The target was a bacterial TNase-like domain-containing protein.

Target sequence: MTRVTDGDTIQVKAGGTKTTVRLVGIDAPEVSRSKNQPGQPFGKAATKYLAALVLNKTVAIKSYGPDRYGRTLAEVVLDNRIVNIEMIQAGLSEGYRGKPASGLDMAPYRKAEEEAKAAKRGMWVLGEKYVSPRDWRRMKDQLTPDSLHTTGFERF

Starting minibinder sequence: QTIEIPASGSLSRRYYRYFLAALYDFGISDPELERLVRRARRGDPPAQRRVFRFLFGNPEVLARFLELLEEDDDDDDFEEEEQ

In silico complex, binder last:
Amino acid sequence: MTRVTDGDTIQVKAGGTKTTVRLVGIDAPEVSRSKNQPGQPFGKAATKYLAALVLNKTVAIKSYGPDRYGRTLAEVVLDNRIVNIEMIQAGLSEGYRGKPASGLDMAPYRKAEEEAKAAKRGMWVLGEKYVSPRDWRRMKDQLTPDSLHTTGFERF
Amino acid sequence: QTIEIPASGSLSRRYYRYFLAALYDFGISDPELERLVRRARRGDPPAQRRVFRFLFGNPEVLARFLELLEEDDDDDDFEEEEQ
């Protein structure tokens, strides 16, 4: 069974083997993980867009090694196209802002992002309301039980 | 290395309906596009590629398509169940 879990992660179970592919070089809007932690705008659209691109396809995996969780960091290639870059072209991911995987050429990723921003595709319509997935994750960390020790009643 | 991404075909077919909905929201009625979408919904890879190419050439249609995808409550609850 195949599951696209968010806009940058695919889980494939076939023949008793589970393969988790993390699309290298991109960072997709976060999806909801629980009823109390909503996802980002375009998180569901990114997930479904990736599903529409890759479901029922045979894809080539160009691996850049495992991450710390054992997922395969890879470019997913379909018909000589890099699906990772197509997610950025649609404005459904930004270029990864951390340290790039060794050997990955980020230039076409950055170019695709610039083009998506200029065309205001996907999440880039948000303008000043845009929050990167990295910053969103940090905001969720501030809402953990430990981070709620202060009484911030200004929001009420 | 290649990996087959096995079928969850009802999800894929559902998303291509939103392409038609987006076209109609902008008054676009073109029999060739409608035939293209029918082929894409049946899983035809060349038709699916042409749908995505059209979306990138038409930013307002793409924007509406993405809104429809975001608003779709893609649940396993009832709309995907068939008797």

Every structure and every judgement of binding came from prediction, not measurement.

## Variant 1

Mutating binder phenylalanine 52 to leucine gave a far poorer predicted binder. From the third helix, Phe52 had rested against the target's helical Tyr49, Ala52 and Leu53. With leucine, no reliable complex emerged, suggesting that this patch needed more than hydrophobicity alone.

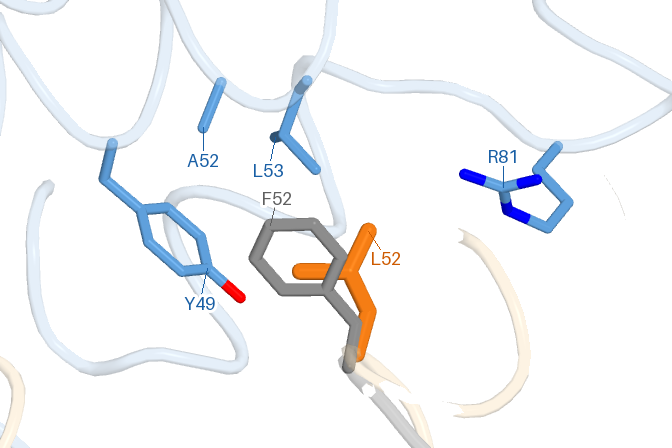
Phenylalanine 52 to leucine, with the old side chain gray, the new one orange, and target Tyr49, Ala52 and Leu53 blue. Each close-up shows one of several predicted models, with close polar atoms joined by dashes; the discussion ignores those that don't recur across predictions.

## Variant 2

Phenylalanine 52 to valine also made a much poorer predicted binder than the starting design. Val52 only grazed target Leu53 and Glu86, and was probably too short to cover the ring's patch.

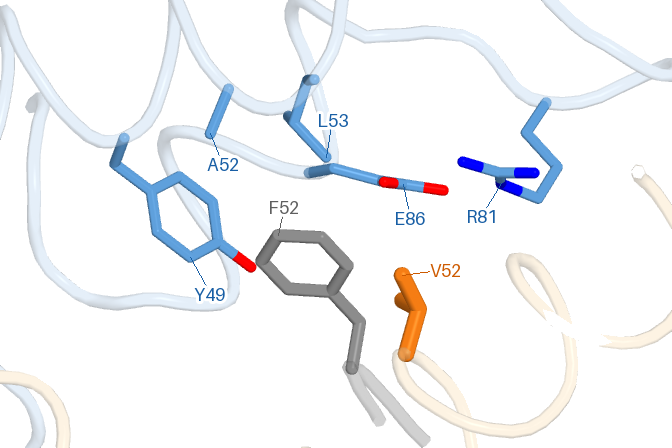
Phenylalanine 52 to valine, with target Tyr49, Ala52, Leu53 and Glu86.

## Variant 3

With aspartate 72 changed to tryptophan, the design was a far poorer predicted binder. This loop residue had formed a salt bridge with target Lys48. Tryptophan lay against the lysine and binder Asp74 took over the charge pairing, apparently an inadequate substitute.

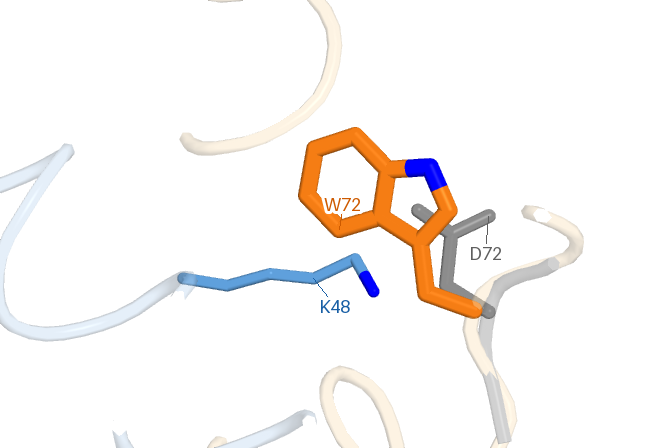
Aspartate 72 to tryptophan, with target Lys48.

## Variant 4

Alanine 7 to glutamate, tyrosine 15 to tryptophan and leucine 69 to phenylalanine together produced a much poorer predicted binder, which could not be placed reliably. Ala7 had hydrogen-bonded through its backbone to target Asn56, while the helical Tyr15 and Leu69 had both touched target Lys48. Larger rings may have crowded that helix, although no mutation was tested alone.

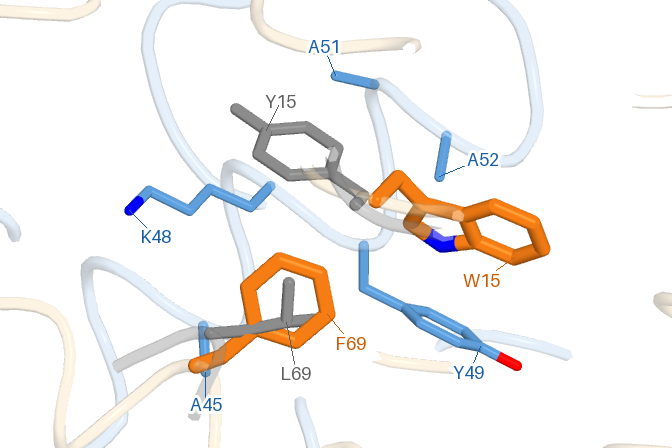
Leucine 69 to phenylalanine and tyrosine 15 to tryptophan, with target Ala45, Lys48, Tyr49 and Ala52.

## Variant 5

Combining glutamate 4 to aspartate, alanine 7 to valine and leucine 66 to phenylalanine yielded a poorer predicted binder. It sat differently on the target, with no persistent contact at positions 4 or 7. In the fourth helix, Phe66 kept target Leu92 but exchanged Tyr49 for Phe42, Ala45 and Gly122. Its bulk possibly contributed to the shift.

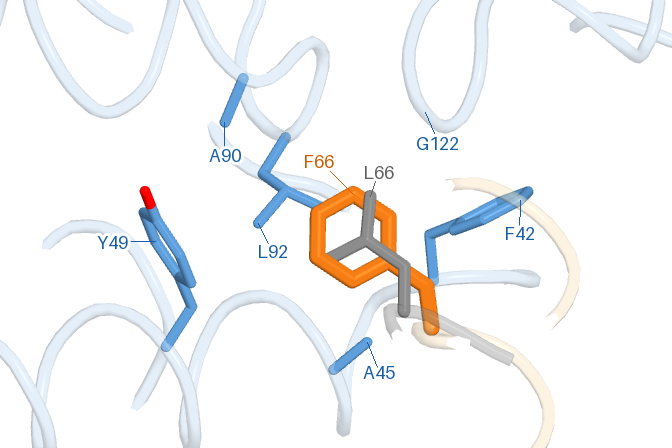
Leucine 66 to phenylalanine, with target Phe42, Ala45, Tyr49 and Leu92.

## Variant 6

Arginine 53 to aspartate made the design a far better predicted binder. Arg53, in the third helix, had lacked a stable partner, whereas Asp53 formed a salt bridge with target Arg81. Reversing the charge plausibly relieved a positive cluster, since binder Arg49 also lay near that arginine. Further salt bridges joined binder Arg49 to target Glu86 and binder Asp73 to target Lys44. This variant became the working design.

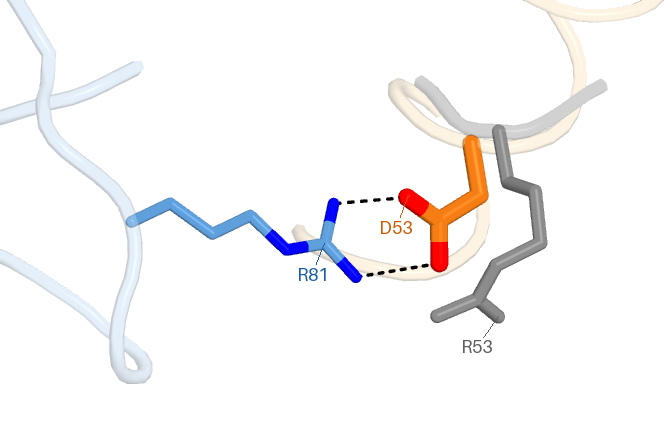
Arginine 53 to aspartate, with target Arg81.

## Variant 7

Adding glutamate 4 to arginine, phenylalanine 56 to valine and glutamate 79 to tyrosine resulted in a better predicted binder. Where Glu4 had only brushed the target from the binder's strand, Arg4 lay along target Asn56 and Lys57 and hydrogen-bonded to the Asn56 backbone. Val56 lost target Gln89 but gained a backbone hydrogen bond to Arg121. Previously unengaged, loop position 79 now paired its backbone with that of target Thr2. The contributions could not be separated, and all three mutations entered the working design.

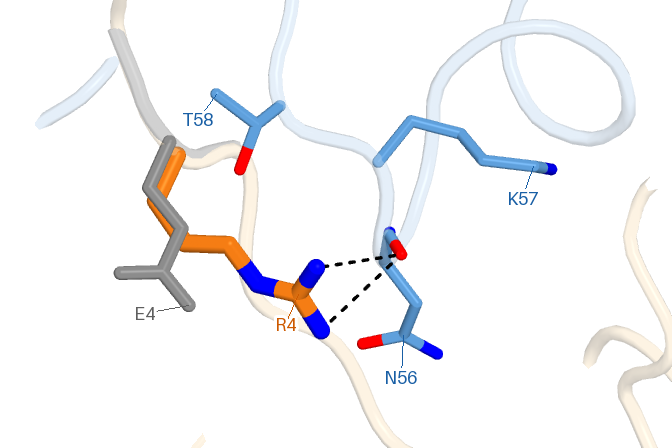
Glutamate 4 to arginine, with target Asn56, Lys57 and Thr58.

## Variant 8

Proline 6 to leucine, alanine 7 to proline and phenylalanine 52 to methionine left a far poorer predicted binder than the new working design. Met52 retained the ring's partners, but the mutated loop lost its backbone hydrogen bonds to target Thr2 and Asn56. Moving the proline may have distorted the loop, and methionine may have fitted less snugly.

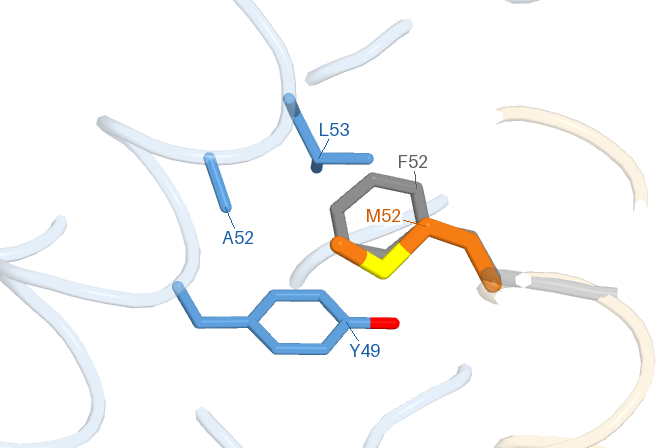
Phenylalanine 52 to methionine, with target Tyr49, Ala52 and Leu53.

## Variant 9

The variant carrying isoleucine 3 to threonine, arginine 4 to glutamine and leucine 66 to arginine was a much poorer predicted binder, with no dependable placement. Ile3 and Arg4 had lined the target's strand region, and Leu66 had nestled among target Phe42, Ala45 and Leu92. Both a weakened strand pairing and a charge in that nonpolar patch were plausible causes.

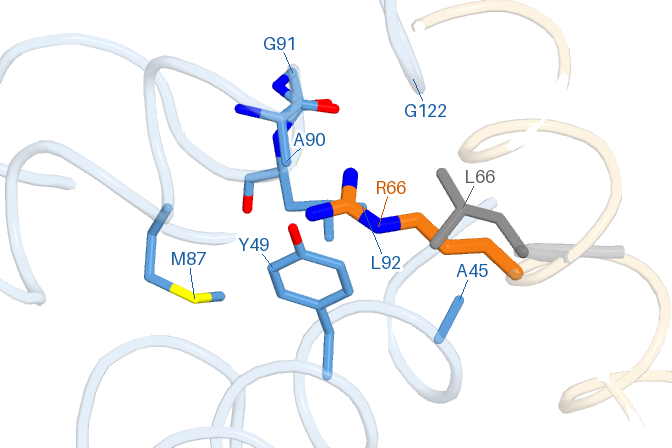
Leucine 66 to arginine, superimposed on the earlier pose, with target Ala45, Tyr49 and Leu92.

## Variant 10

Changing isoleucine 3 to serine, phenylalanine 78 to isoleucine and glutamate 80 to leucine gave a poorer predicted binder. Ser3 lost isoleucine's packing against target Val59 and Ile61, along with the backbone bond to Val59. In the binder's tail, Ile78 and Leu80 gained backbone bonds to target Val4 and Thr2, which seemingly did not compensate.

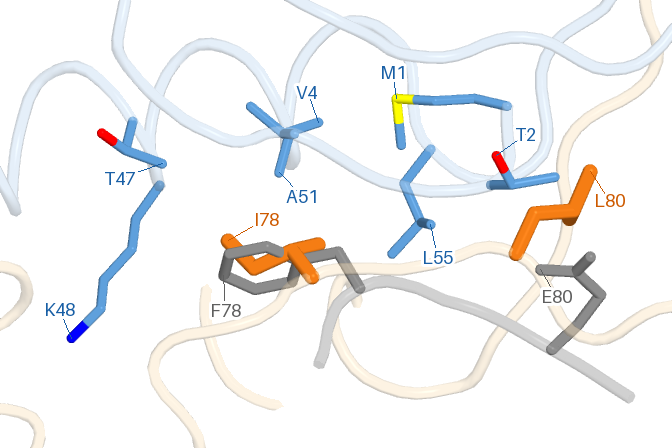
Phenylalanine 78 to isoleucine and glutamate 80 to leucine, with target Thr2, Val4 and Ala51.

## Variant 11

Arginine 4 to isoleucine, glutamate 70 to arginine and aspartate 73 to lysine made a far poorer predicted binder, whose position was unresolved. Glu70 had hydrogen-bonded to the backbone of target Lys44 and Ala45, near the start of a helix, where negative charge is generally favored. Two new positive residues probably suited this region badly, though losing the Arg4 contacts could also have mattered.

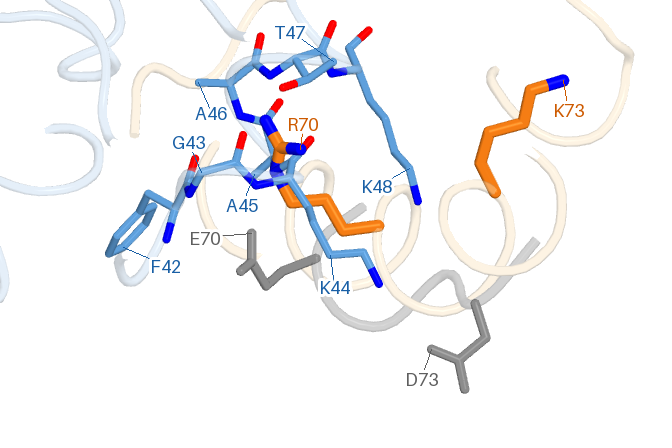
Glutamate 70 to arginine and aspartate 73 to lysine, superimposed on the earlier pose, with target Lys44, Ala45 and Lys48.

## Variant 12

Tyrosine 15 to methionine produced a comparable predicted binder and was not retained. Met15 kept target Ala52 but lost Lys48, while binder Leu11 gained target Ala51. The aromatic ring therefore appeared dispensable here.

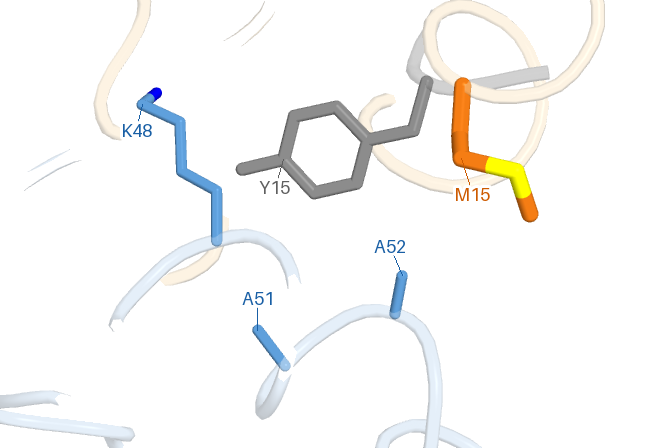
Tyrosine 15 to methionine, with target Lys48, Ala51 and Ala52.

## Variant 13

After mutation of tyrosine 15 to glutamate, proline 45 to arginine and arginine 49 to proline, the design was a much poorer predicted binder, lacking a credible complex. Pro45 had made no lasting contact, but Arg49 had formed salt bridges with target Asp79 and Glu86. Proline could not replace these and may have disrupted the third helix, while Glu15 brought charge to a packing position.

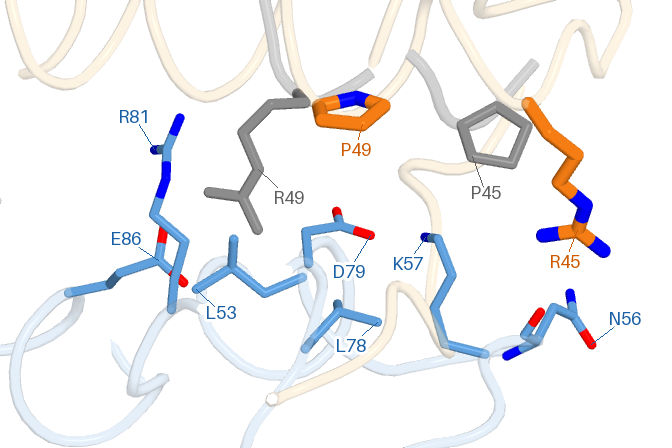
Arginine 49 to proline and proline 45 to arginine, superimposed on the earlier pose, with target Asp79, Arg81 and Glu86.

## Variant 14

Phenylalanine 78 to valine left the design about as good a predicted binder as before. The residue traded target Ala51 for Met1 and Arg3, suggesting an adaptable tail. The working design kept Phe78.

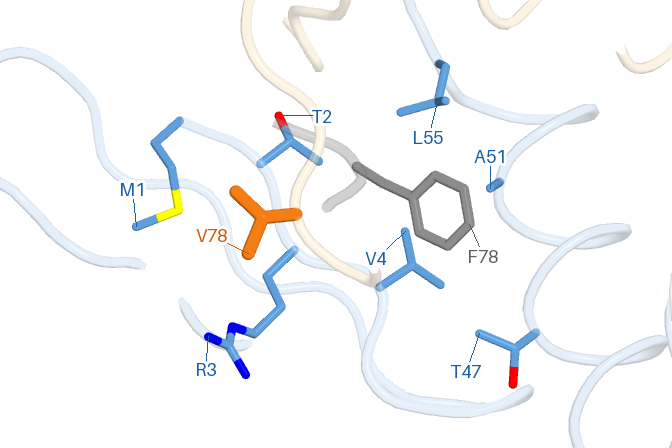
Phenylalanine 78 to valine, with target Met1, Arg3 and Ala51.

## Variant 15

Together, threonine 2 to tyrosine, glycine 9 to phenylalanine and glutamine 83 to threonine yielded a poorer predicted binder. Tyr2 kept target Ala60 but exchanged Val59 for Thr58, and neither of the other new residues held a contact. Binder Pro6 and Leu69 lost backbone hydrogen bonds to the target, perhaps reflecting a less exact fit.

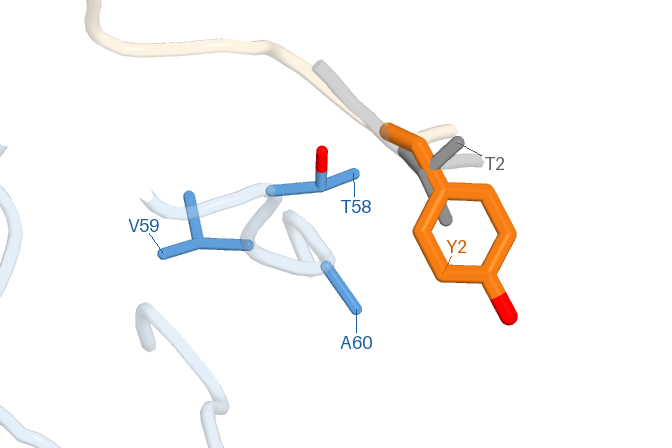
Threonine 2 to tyrosine, with target Thr58, Val59 and Ala60.

## Variant 16

Arginine 4 to histidine, alanine 7 to valine and tyrosine 15 to arginine likewise gave a poorer predicted binder. His4 hydrogen-bonded to target Thr58 instead of Asn56, and Val7 lost its backbone bond to Asn56. Arg15 bonded to the backbone of target Ala52 but left Lys48. Loosening around Asn56 was one possible explanation.

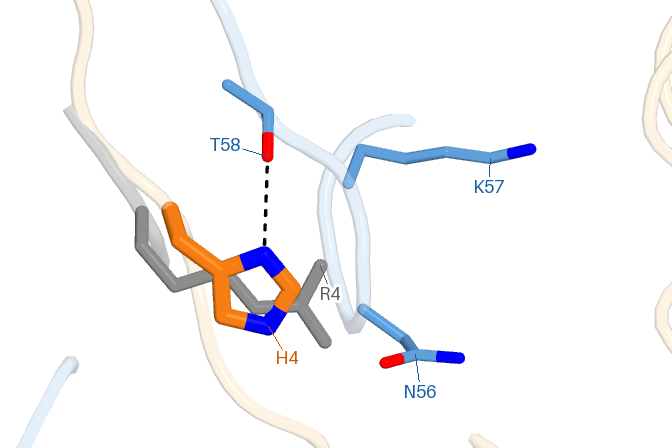
Arginine 4 to histidine, with target Asn56, Lys57 and Thr58.

## The resulting design

Variant 7 was the best overall and a far better predicted binder than the starting design. It carried glutamate 4 to arginine, arginine 53 to aspartate, phenylalanine 56 to valine and glutamate 79 to tyrosine.

Final sequence: QTIRIPASGSLSRRYYRYFLAALYDFGISDPELERLVRRARRGDPPAQRRVFDFLVGNPEVLARFLELLEEDDDDDDFYEEEQ

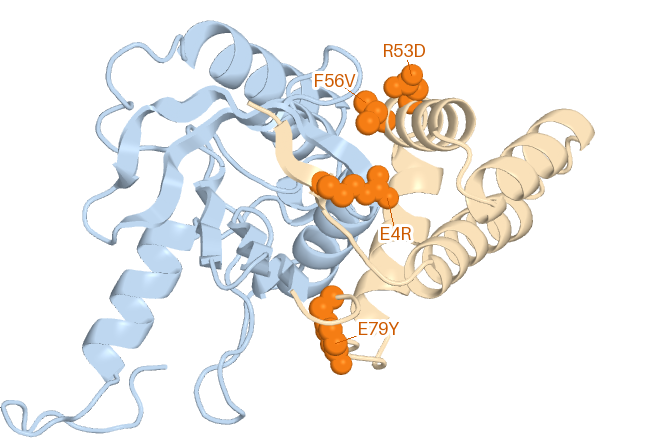
The final complex, with the target pale blue, the binder pale orange and side chains differing from the start as orange spheres.

The predictions most clearly favored an aromatic ring at binder position 52, against target Tyr49, Ala52 and Leu53, and acidic residues at positions 53 and 72, facing target Arg81 and Lys48. Less directly, the combined mutations supported keeping a strand with hydrophobic Ile3 and long, polar Arg4, followed by the Pro6 and Ala7 loop. They also supported leucines at 66 and 69, a positive residue at 49, and Glu70 at the start of the target helix.

Positions 15 and 78 tolerated methionine and valine, respectively. The predictions argued against smaller aliphatic residues at 52 and tryptophan at 72, and more tentatively against small polar residues at 3, proline at 49 and positive charge at 66 or 70.